# Binder strand and helix contacts on a phage tail fibre protein domain

## The target surface

The binder covers a surface built mainly from strands, with loops at its margins. It belongs to the phage tail fibre protein N-terminal domain-containing protein from Lachnoanaerobaculum, and the sequence used may be one domain of that protein. The binder is a minibinder of 74 residues.

Target sequence: MANAVILNQAKLKLLRARSGDIPFPIVTHMAFGTGGVSAGGEAIEPNENATSLVHEVLRKALDSHSFDNNKTMKYTGTIRNNECVGEKISELALVDSDGDIVCIKTFSAKQKDADIEMTFDIYDTF

Starting design: MIDRLPEEIRELLADGAEFVAAFRDEDGREVYEFYDERNGETYRLYPVSDNILILEFYDDDELFMTIRYRPELQ

Predicted starting complex, target first:
Amino acid sequence: MANAVILNQAKLKLLRARSGDIPFPIVTHMAFGTGGVSAGGEAIEPNENATSLVHEVLRKALDSHSFDNNKTMKYTGTIRNNECVGEKISELALVDSDGDIVCIKTFSAKQKDADIEMTFDIYDTF
Amino acid sequence: MIDRLPEEIRELLADGAEFVAAFRDEDGREVYEFYDERNGETYRLYPVSDNILILEFYDDDELFMTIRYRPELQ
């Protein structure tokens, strides 16, 4: 996925979880925001040391996850018709059960309107 | 058919995206494809019915977002 970055904080949590220091941080939510683009409209590659979206406007439980093609986990989240109306969506994140951001993807801004439902698919693989 | 699109959809397509092709996919559905060179995004528009449109967004050939336009859901 272009402009998608797994954050360093998530990598560190996996090391601690694998060693038994903390419980495994399950991905549970998707977050959406409006700060993923430059003034000129280009999607900005996320900083791997970030801990948050630039401007988060919605956070909600994932619709589903599924294991595809023997090595990839797909996470699906939806902005419903009545959510984020009037916002220009340009970033999203996966969020773990502790509320920590796992990864961020940015993309060209998409105007959210009441007539539109937006469904996002994000892929995780090692 | 493009000139009959809802304003919300036309604005998405007009903002830097250029029409590439019209074709039928493997299921026989009409598809209109656009490309936004600035962000490397491909858009595929599927006119499902008179009032229902699906728009798919790809980067690096991977679907990352689907927009369903359904005005009766208002």

On the target, I116, M118 and F120 offer greasy side chains, K105 and K110 are basic, and D113, D115, E117 and D121 are acidic. Loop residues such as A2, G40, E42 and S108 lie around them. The binder's strand 5 runs along the target's 115 to 123 segment, joined to it by backbone hydrogen bonds, while helix 1, strands 3 and 4 and nearby loops reach the rest.

The structures and the effects on binding described here are plausible predictions from a structural model, and none has been verified by experiment.

## Helix 1 and the start of strand 5

The first mutant carries four mutations in the starting design: E to Q at position 8, D to T at 36, E to Q at 62 and Q to F at 74. Together they are predicted to impair binding, so none is kept. E8, on helix 1, sits against the target's D113 and near D115, both of like charge; Q8 is neutral but touches them only lightly. Q62 still meets Y123, and position 36 has no steady contact either way. In the tail, Q74 touches A114 and D115 and hydrogen-bonds to D115, whereas F74 has no steady contact. Losing that polar contact may contribute, since a phenylalanine side chain cannot form such a bond.

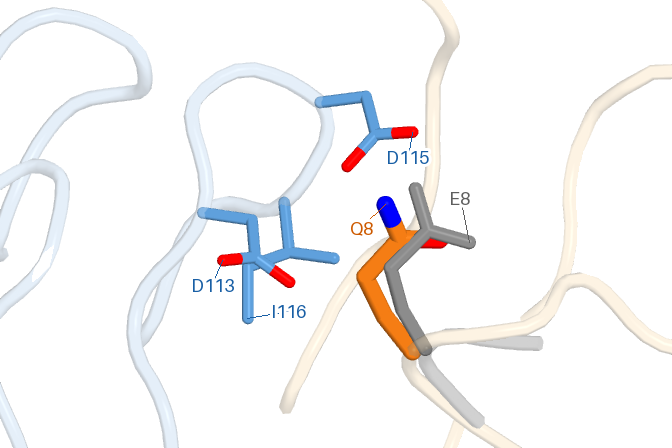
The mutation E to Q at position 8 near the target's D113, D115 and I116, with the old side chain in gray, the new one in orange and the target's residues in blue. Here and below, any dashes link polar atoms that lie close in one sampled model; some don't hold up in repeat predictions, and the text doesn't count them.

In the next mutant, E becomes K at position 8 and A at position 62. It is predicted to bind about as tightly as the best design so far, still the starting design, which stays in place. K8 now forms salt bridges with D113 and D115, where E8 had faced like charge. At the start of strand 5, however, A62 gives up the contact with Y123 and only grazes M1. The gain in charge pairing may be offset by the smaller side chain at position 62.

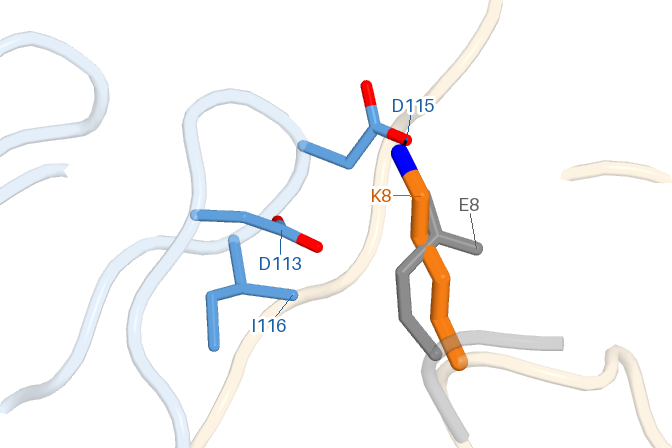
The mutation E to K at position 8, beside the target's D113, D115 and I116.

## Strand 4, strand 5 and the tail

Two aromatic residues change in this mutant: Y to K at position 43 and F to W at position 57. Computed binding goes down, and the best design so far is unchanged. Position 43, on strand 3, has no steady target contact before or after. On strand 4, W57 still rests against K110, as F57 does. The losses lie nearby: R38 no longer touches E42, N39 leaves S108, and E41 drops its hydrogen bond to the backbone of S108. F64 gains L92, F120 and I122. The bulkier tryptophan may disturb its neighbours, but the paired mutation leaves this open.

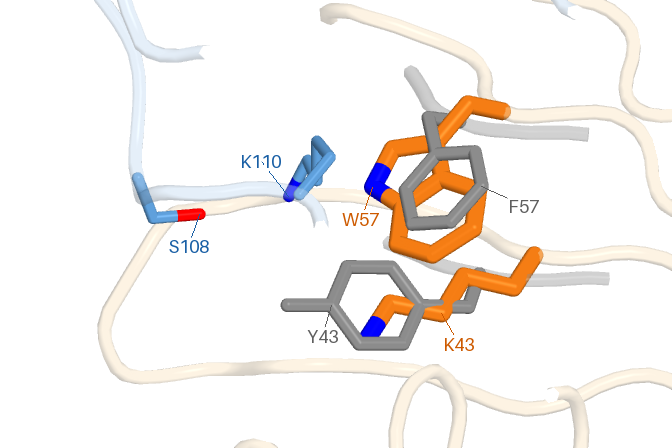
The mutations F to W at position 57 and Y to K at position 43, with the target's S108 and K110.

The following mutant combines D to I at position 36, R to F at 68, P to V at 71 and L to D at 73. No clear change in binding is predicted, and the mutations are not carried forward. On strand 5, residue 68 pairs backbone to backbone with E117, and it does so equally as arginine or phenylalanine. Position 36 stays without steady contact, while the tail residues 71 and 73 lose only faint touches on D115 and N81. Elsewhere, E62 exchanges its contact with Y123 for a hydrogen bond to the backbone of M1. The result probably reflects how little the contacts at position 68 depend on its side chain.

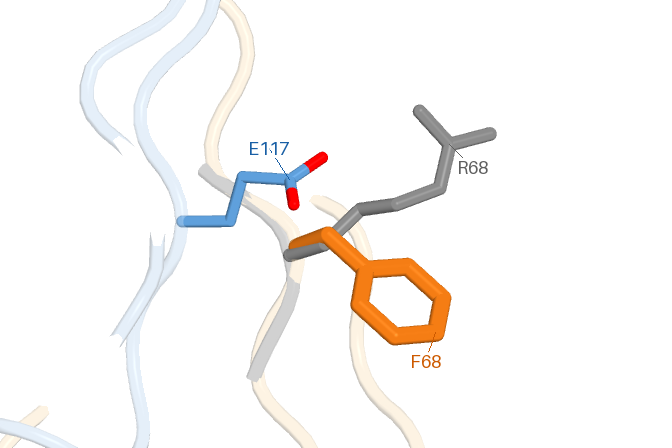
The mutation R to F at position 68, next to the target's E117.

Here L becomes Y at position 12, T becomes Y at 66, Y becomes H at 69 and L becomes H at 73. The mutant is predicted to bind more weakly, and the best design so far stands. Y12, on helix 1, trades the contact with K110 for a hydrogen bond to D113 and a contact with I116. Y66 keeps its backbone pairing with T119 and adds side-chain contact there. H69 still touches D115 and I116, but H73 loses a slight touch on N81. E8 also leaves D113, and E62 leaves Y123. With gains and losses mixed, these contacts do not identify a cause.

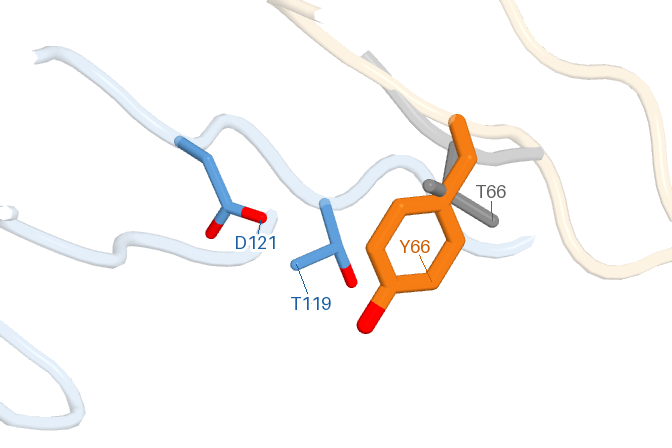
The mutation T to Y at position 66, near the target's T119 and D121.

## Strand 3 and the loop before it

This mutant replaces R with V at position 38 and E with W at position 41. It is predicted to leave binding about level, and neither mutation is kept. R38 hydrogen-bonds to the backbone of G40 and touches E42; V38 has no steady contact. E41 hydrogen-bonds to S108, both side chain and backbone, and forms a salt bridge with K110. W41 lies against F107 and K110 instead. Its broad aromatic surface may make up for some of the lost polar contacts.

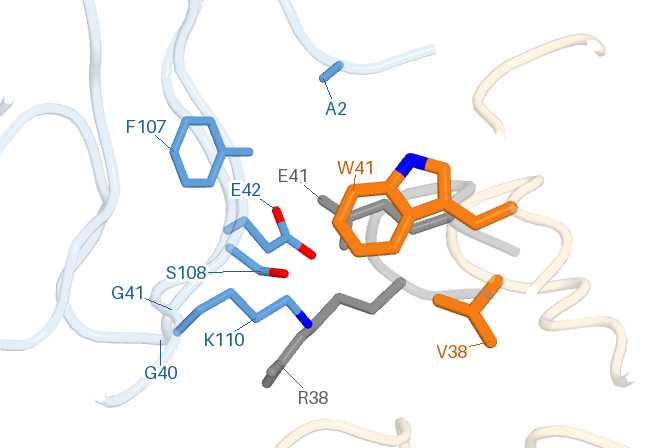
The mutations E to W at position 41 and R to V at position 38, around the target's A2, G40, G41, E42, F107, S108 and K110.

## The centre of strand 5 and its flanking loop

Four mutations come together next: E to D at position 41, F to V at 64, M to R at 65 and Q to R at 74. They are predicted to diminish binding greatly, and the best design so far does not change. D41 loses both S108 and K110. V64 keeps the backbone pairing with D121 but gives up the contacts with K105 and F107. R65 loses M118 and sits beside K110, while R74 gains a salt bridge with D115. The whole binder shifts on the target, and helix 1 loses contacts at E8 and L12. Placing a positive R65 next to the positive K110 is a likely contributor, though its share cannot be separated.

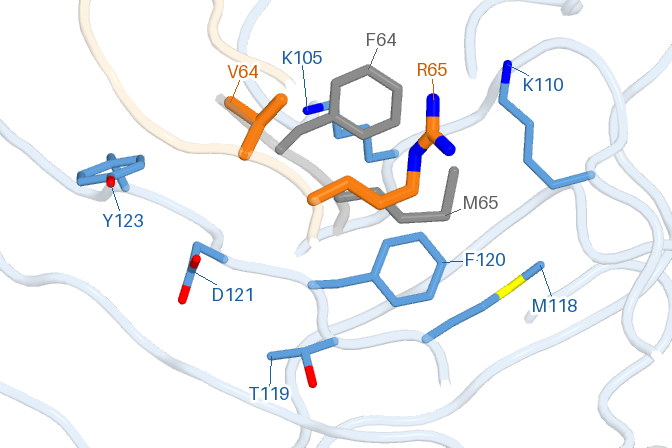
The mutations F to V at position 64 and M to R at position 65, with the target's K105, K110, M118, T119, F120, D121 and Y123.

A single mutation, D to E at position 60, makes the next mutant. Predicted binding is much the same, so D60 remains. This loop residue, just before strand 5, touches M1 and A2 only lightly as aspartate; as glutamate it rests more firmly on A2. The charge is unchanged and the side chain is only slightly longer, which fits a small effect.

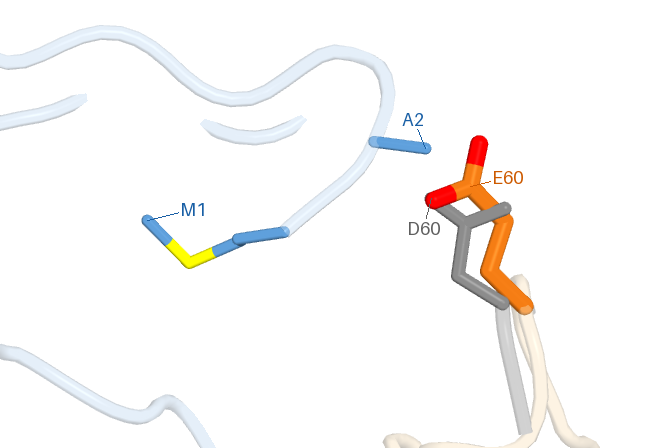
The mutation D to E at position 60, near the target's M1 and A2.

The mutant with F to H at position 64 and P to M at position 71 follows. Computed binding stays about where it was, and neither mutation is carried forward. F64 touches K105 and F107 and pairs through its backbone with D121; H64 keeps none of these but hydrogen-bonds to K105. M71 makes only slight contact with D115 and I116. The binder shifts, costing E8 and L12 their target contacts, while M65 gains F107 and I122. Those new greasy contacts may balance what is lost.

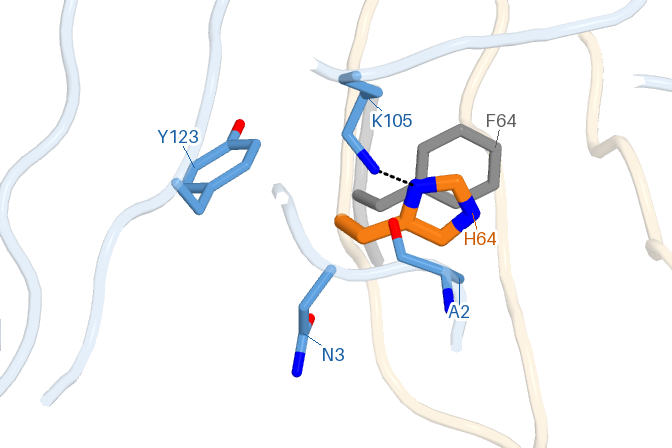
The mutation F to H at position 64, with the old binder laid onto the new pose, near the target's A2, N3, K105 and Y123.

Now L becomes R at position 63 and M becomes L at position 65. The pair is predicted to improve binding, and both mutations are carried forward into a new best design. L63 offers only a backbone hydrogen bond to Y123. R63 gives that up for a salt bridge with D121, although K74 of like charge is close. L65 keeps the contacts M65 had with K110, M118 and F120. D60 also gains M1, and E62 hydrogen-bonds to the backbone of M1. The opposite charges of R63 and D121 probably help, but the two mutations were not tested apart.

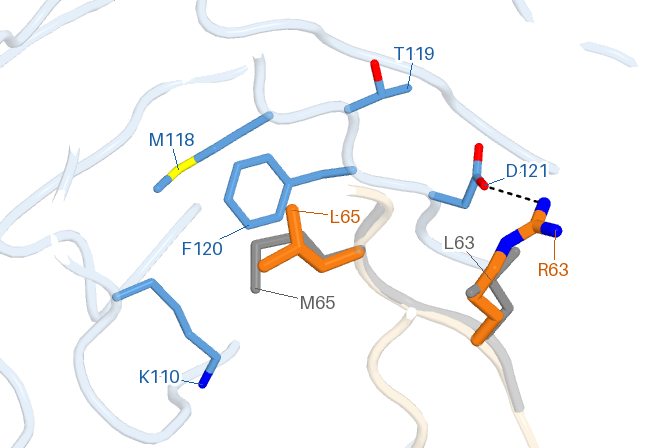
The mutations M to L at position 65 and L to R at position 63, with the target's K110, M118, T119, F120 and D121.

## Strand 5 and the far side of strand 3

On this updated design, Y becomes I at position 69. This single mutation is predicted to weaken binding, and Y69 is retained. Y69 touches both D115 and I116, whereas I69 keeps only I116. E8 also loses D113, L12 loses K110, and N39 loses a hydrogen bond to the backbone of G41. In this setting, the smaller isoleucine may cover too little of the target.

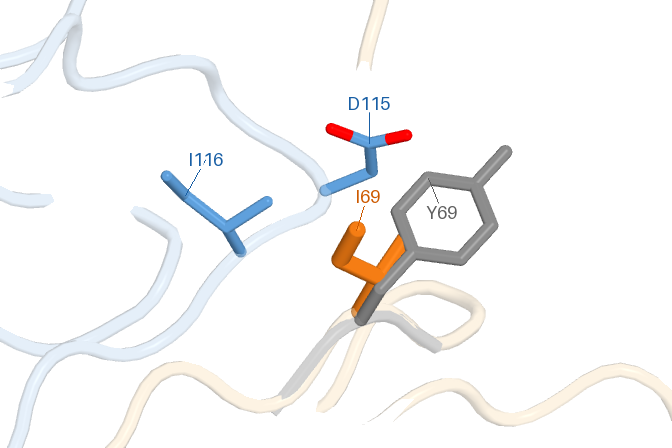
The mutation Y to I at position 69, beside the target's D115 and I116.

Another single mutation, P to Q at position 47 on strand 3, is made in the best design so far. It is predicted to boost binding, and Q47 is carried forward. Neither residue has a steady contact with the target, so the interface does not explain the gain. Any cause would have to be indirect.

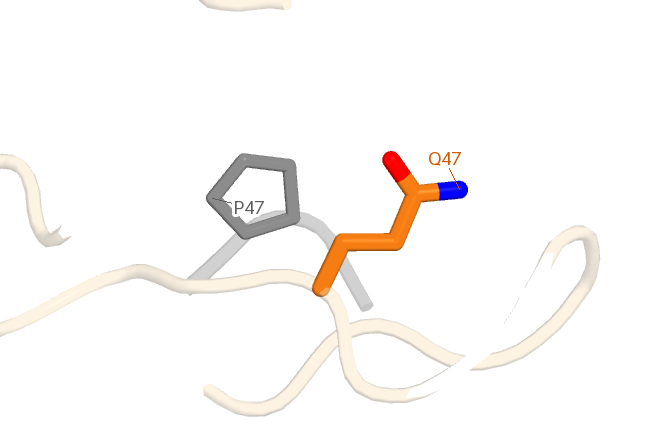
The mutation P to Q at position 47, where no target residue is close enough to be drawn.

The next mutant has R to K at position 38, F to H at 57, L to F at 65 and T to N at 66. Computed binding goes down sharply, and all four are left out. K38 loses the salt bridge R38 has with E42, though it still touches E42 and hydrogen-bonds to the backbone of G40. H57 makes only light contact with K110. F65 keeps K110 and F120 but loses M118, while N66 retains the backbone pairing with T119. Hydrogen bonds from D60 and E62 to the backbones of A2 and M1 also vanish. The loss probably reflects several weakened contacts, with no single mutation isolated.

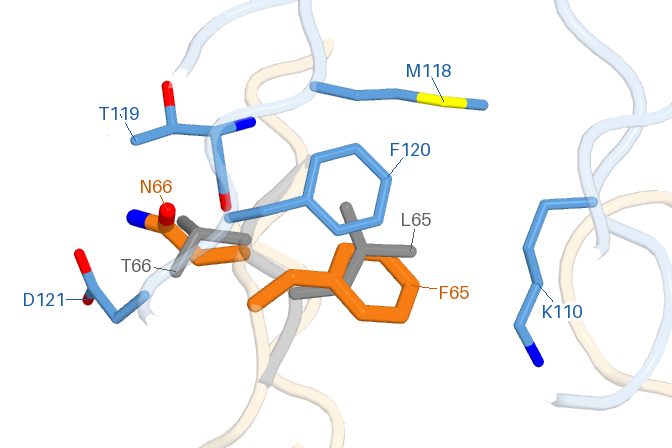
The mutations L to F at position 65 and T to N at position 66, near the target's K110, M118, T119, F120 and D121.

## Helix 1, strand 3 and strand 5

This mutant joins L to V at position 12, E to K at 41, R to K at 68 and L to R at 73. It is predicted to bind much more weakly, and the best design so far holds. V12 only skims K110 and Q111. K41 has no steady contact, where E41 had bonded to S108 and paired with K110. K68 preserves the backbone pairing with E117, and R73 loses a faint touch on N81. D59 also loses A2. A lysine at position 41 cannot form a salt bridge with K110, which may account for part of the drop.

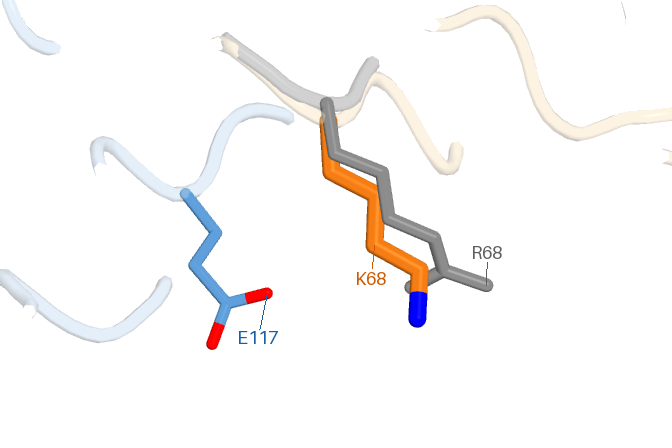
The mutation R to K at position 68, next to the target's E117.

Two mutations follow, S to T at position 49 and I to M at position 67. They are predicted to impair binding, and neither is kept. Position 49 has no steady contact in either form. M67 still covers I116 and M118 and adds K110, so the local change looks favorable. Yet E8 loses D113 and L12 loses K110. The contacts leave the balance between these effects unclear.

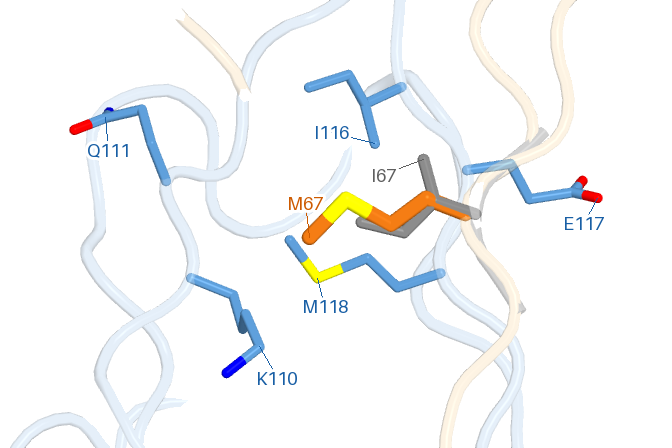
The mutation I to M at position 67, with the target's K110, Q111, I116, E117 and M118.

The next mutant combines E to A at position 8, I to Q at 9, I to M at 67 and Y to I at 69. It is predicted to bind more tightly, and all four mutations are carried forward. A8 no longer sets a negative charge near D113 and D115 and touches Q111 instead. I9 has no steady contact, but Q9 hydrogen-bonds to the backbone of Q111. M67 again adds K110 to I116 and M118, and I69 again keeps only I116. L12 loses K110, and E41 loses its bond to the backbone of S108. Removing like charge at position 8 may help, but the four mutations are not separated.

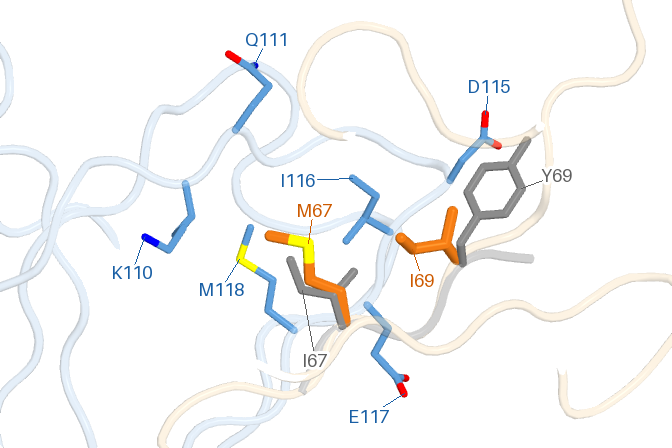
The mutations I to M at position 67 and Y to I at position 69, near the target's K110, Q111, D115, I116, E117 and M118.

## The loop at position 39

The single mutation N to A at position 39 is then made in the best design so far. It is predicted to make little difference, and N39 stays. Both residues touch S108 only slightly. With so little contact to lose, a small effect is unsurprising.

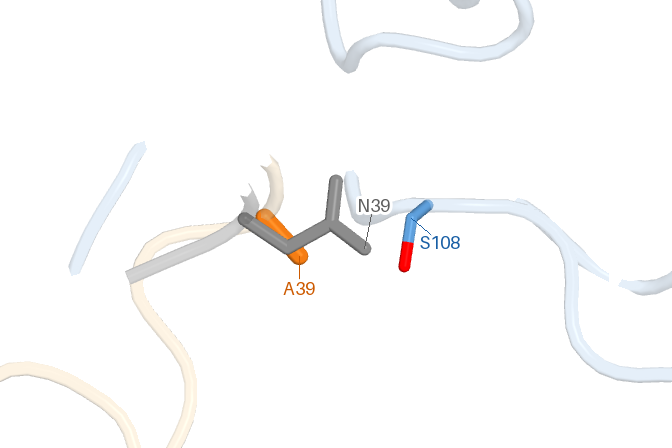
The mutation N to A at position 39, beside the target's S108.

## The complete interface

The overall best is the design with A8, Q9, Q47, R63, L65, M67 and I69, and it is predicted to bind far more tightly than the starting design.

Final design: MIDRLPEAQRELLADGAEFVAAFRDEDGREVYEFYDERNGETYRLYQVSDNILILEFYDDDERFLTMRIRPELQ

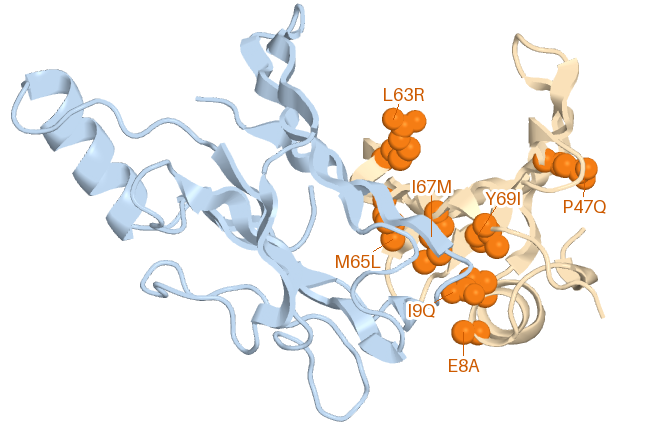
The whole final complex, with the target in pale blue, the binder in pale orange and the side chains that differ from the start as orange spheres.

## What this target wants from a binder

The predictions favor a strand 5 that pairs along the target's 115 to 123 segment and presents greasy side chains to it. Position 65 suits leucine or methionine, which cover K110, M118 and F120; arginine and phenylalanine there appear only in much weaker combinations. Methionine at 67 and isoleucine at 69 belong to the best design, but each appears in a weaker mutant too, so their value seems to depend on their surroundings. Position 68 tolerates varied side chains while its backbone pairing remains.

Charge should match the target locally. Arginine at 63 can pair with D121, and glutamate at 41 with K110 while also bonding to S108. Tryptophan at 41 is tolerated alongside valine at 38, but positive charge facing K110 is best avoided. Near D113 and D115, glutamate at 8 is poorly matched; alanine there, with glutamine at 9 reaching Q111, is part of the best combination.

At the margins, phenylalanine at 57 is the safest choice tried against K110, and an acid at 60 suits the M1 and A2 edge. Position 39 appears free to vary. The benefit of glutamine at 47 is predicted without a contact to explain it, so it offers no general rule.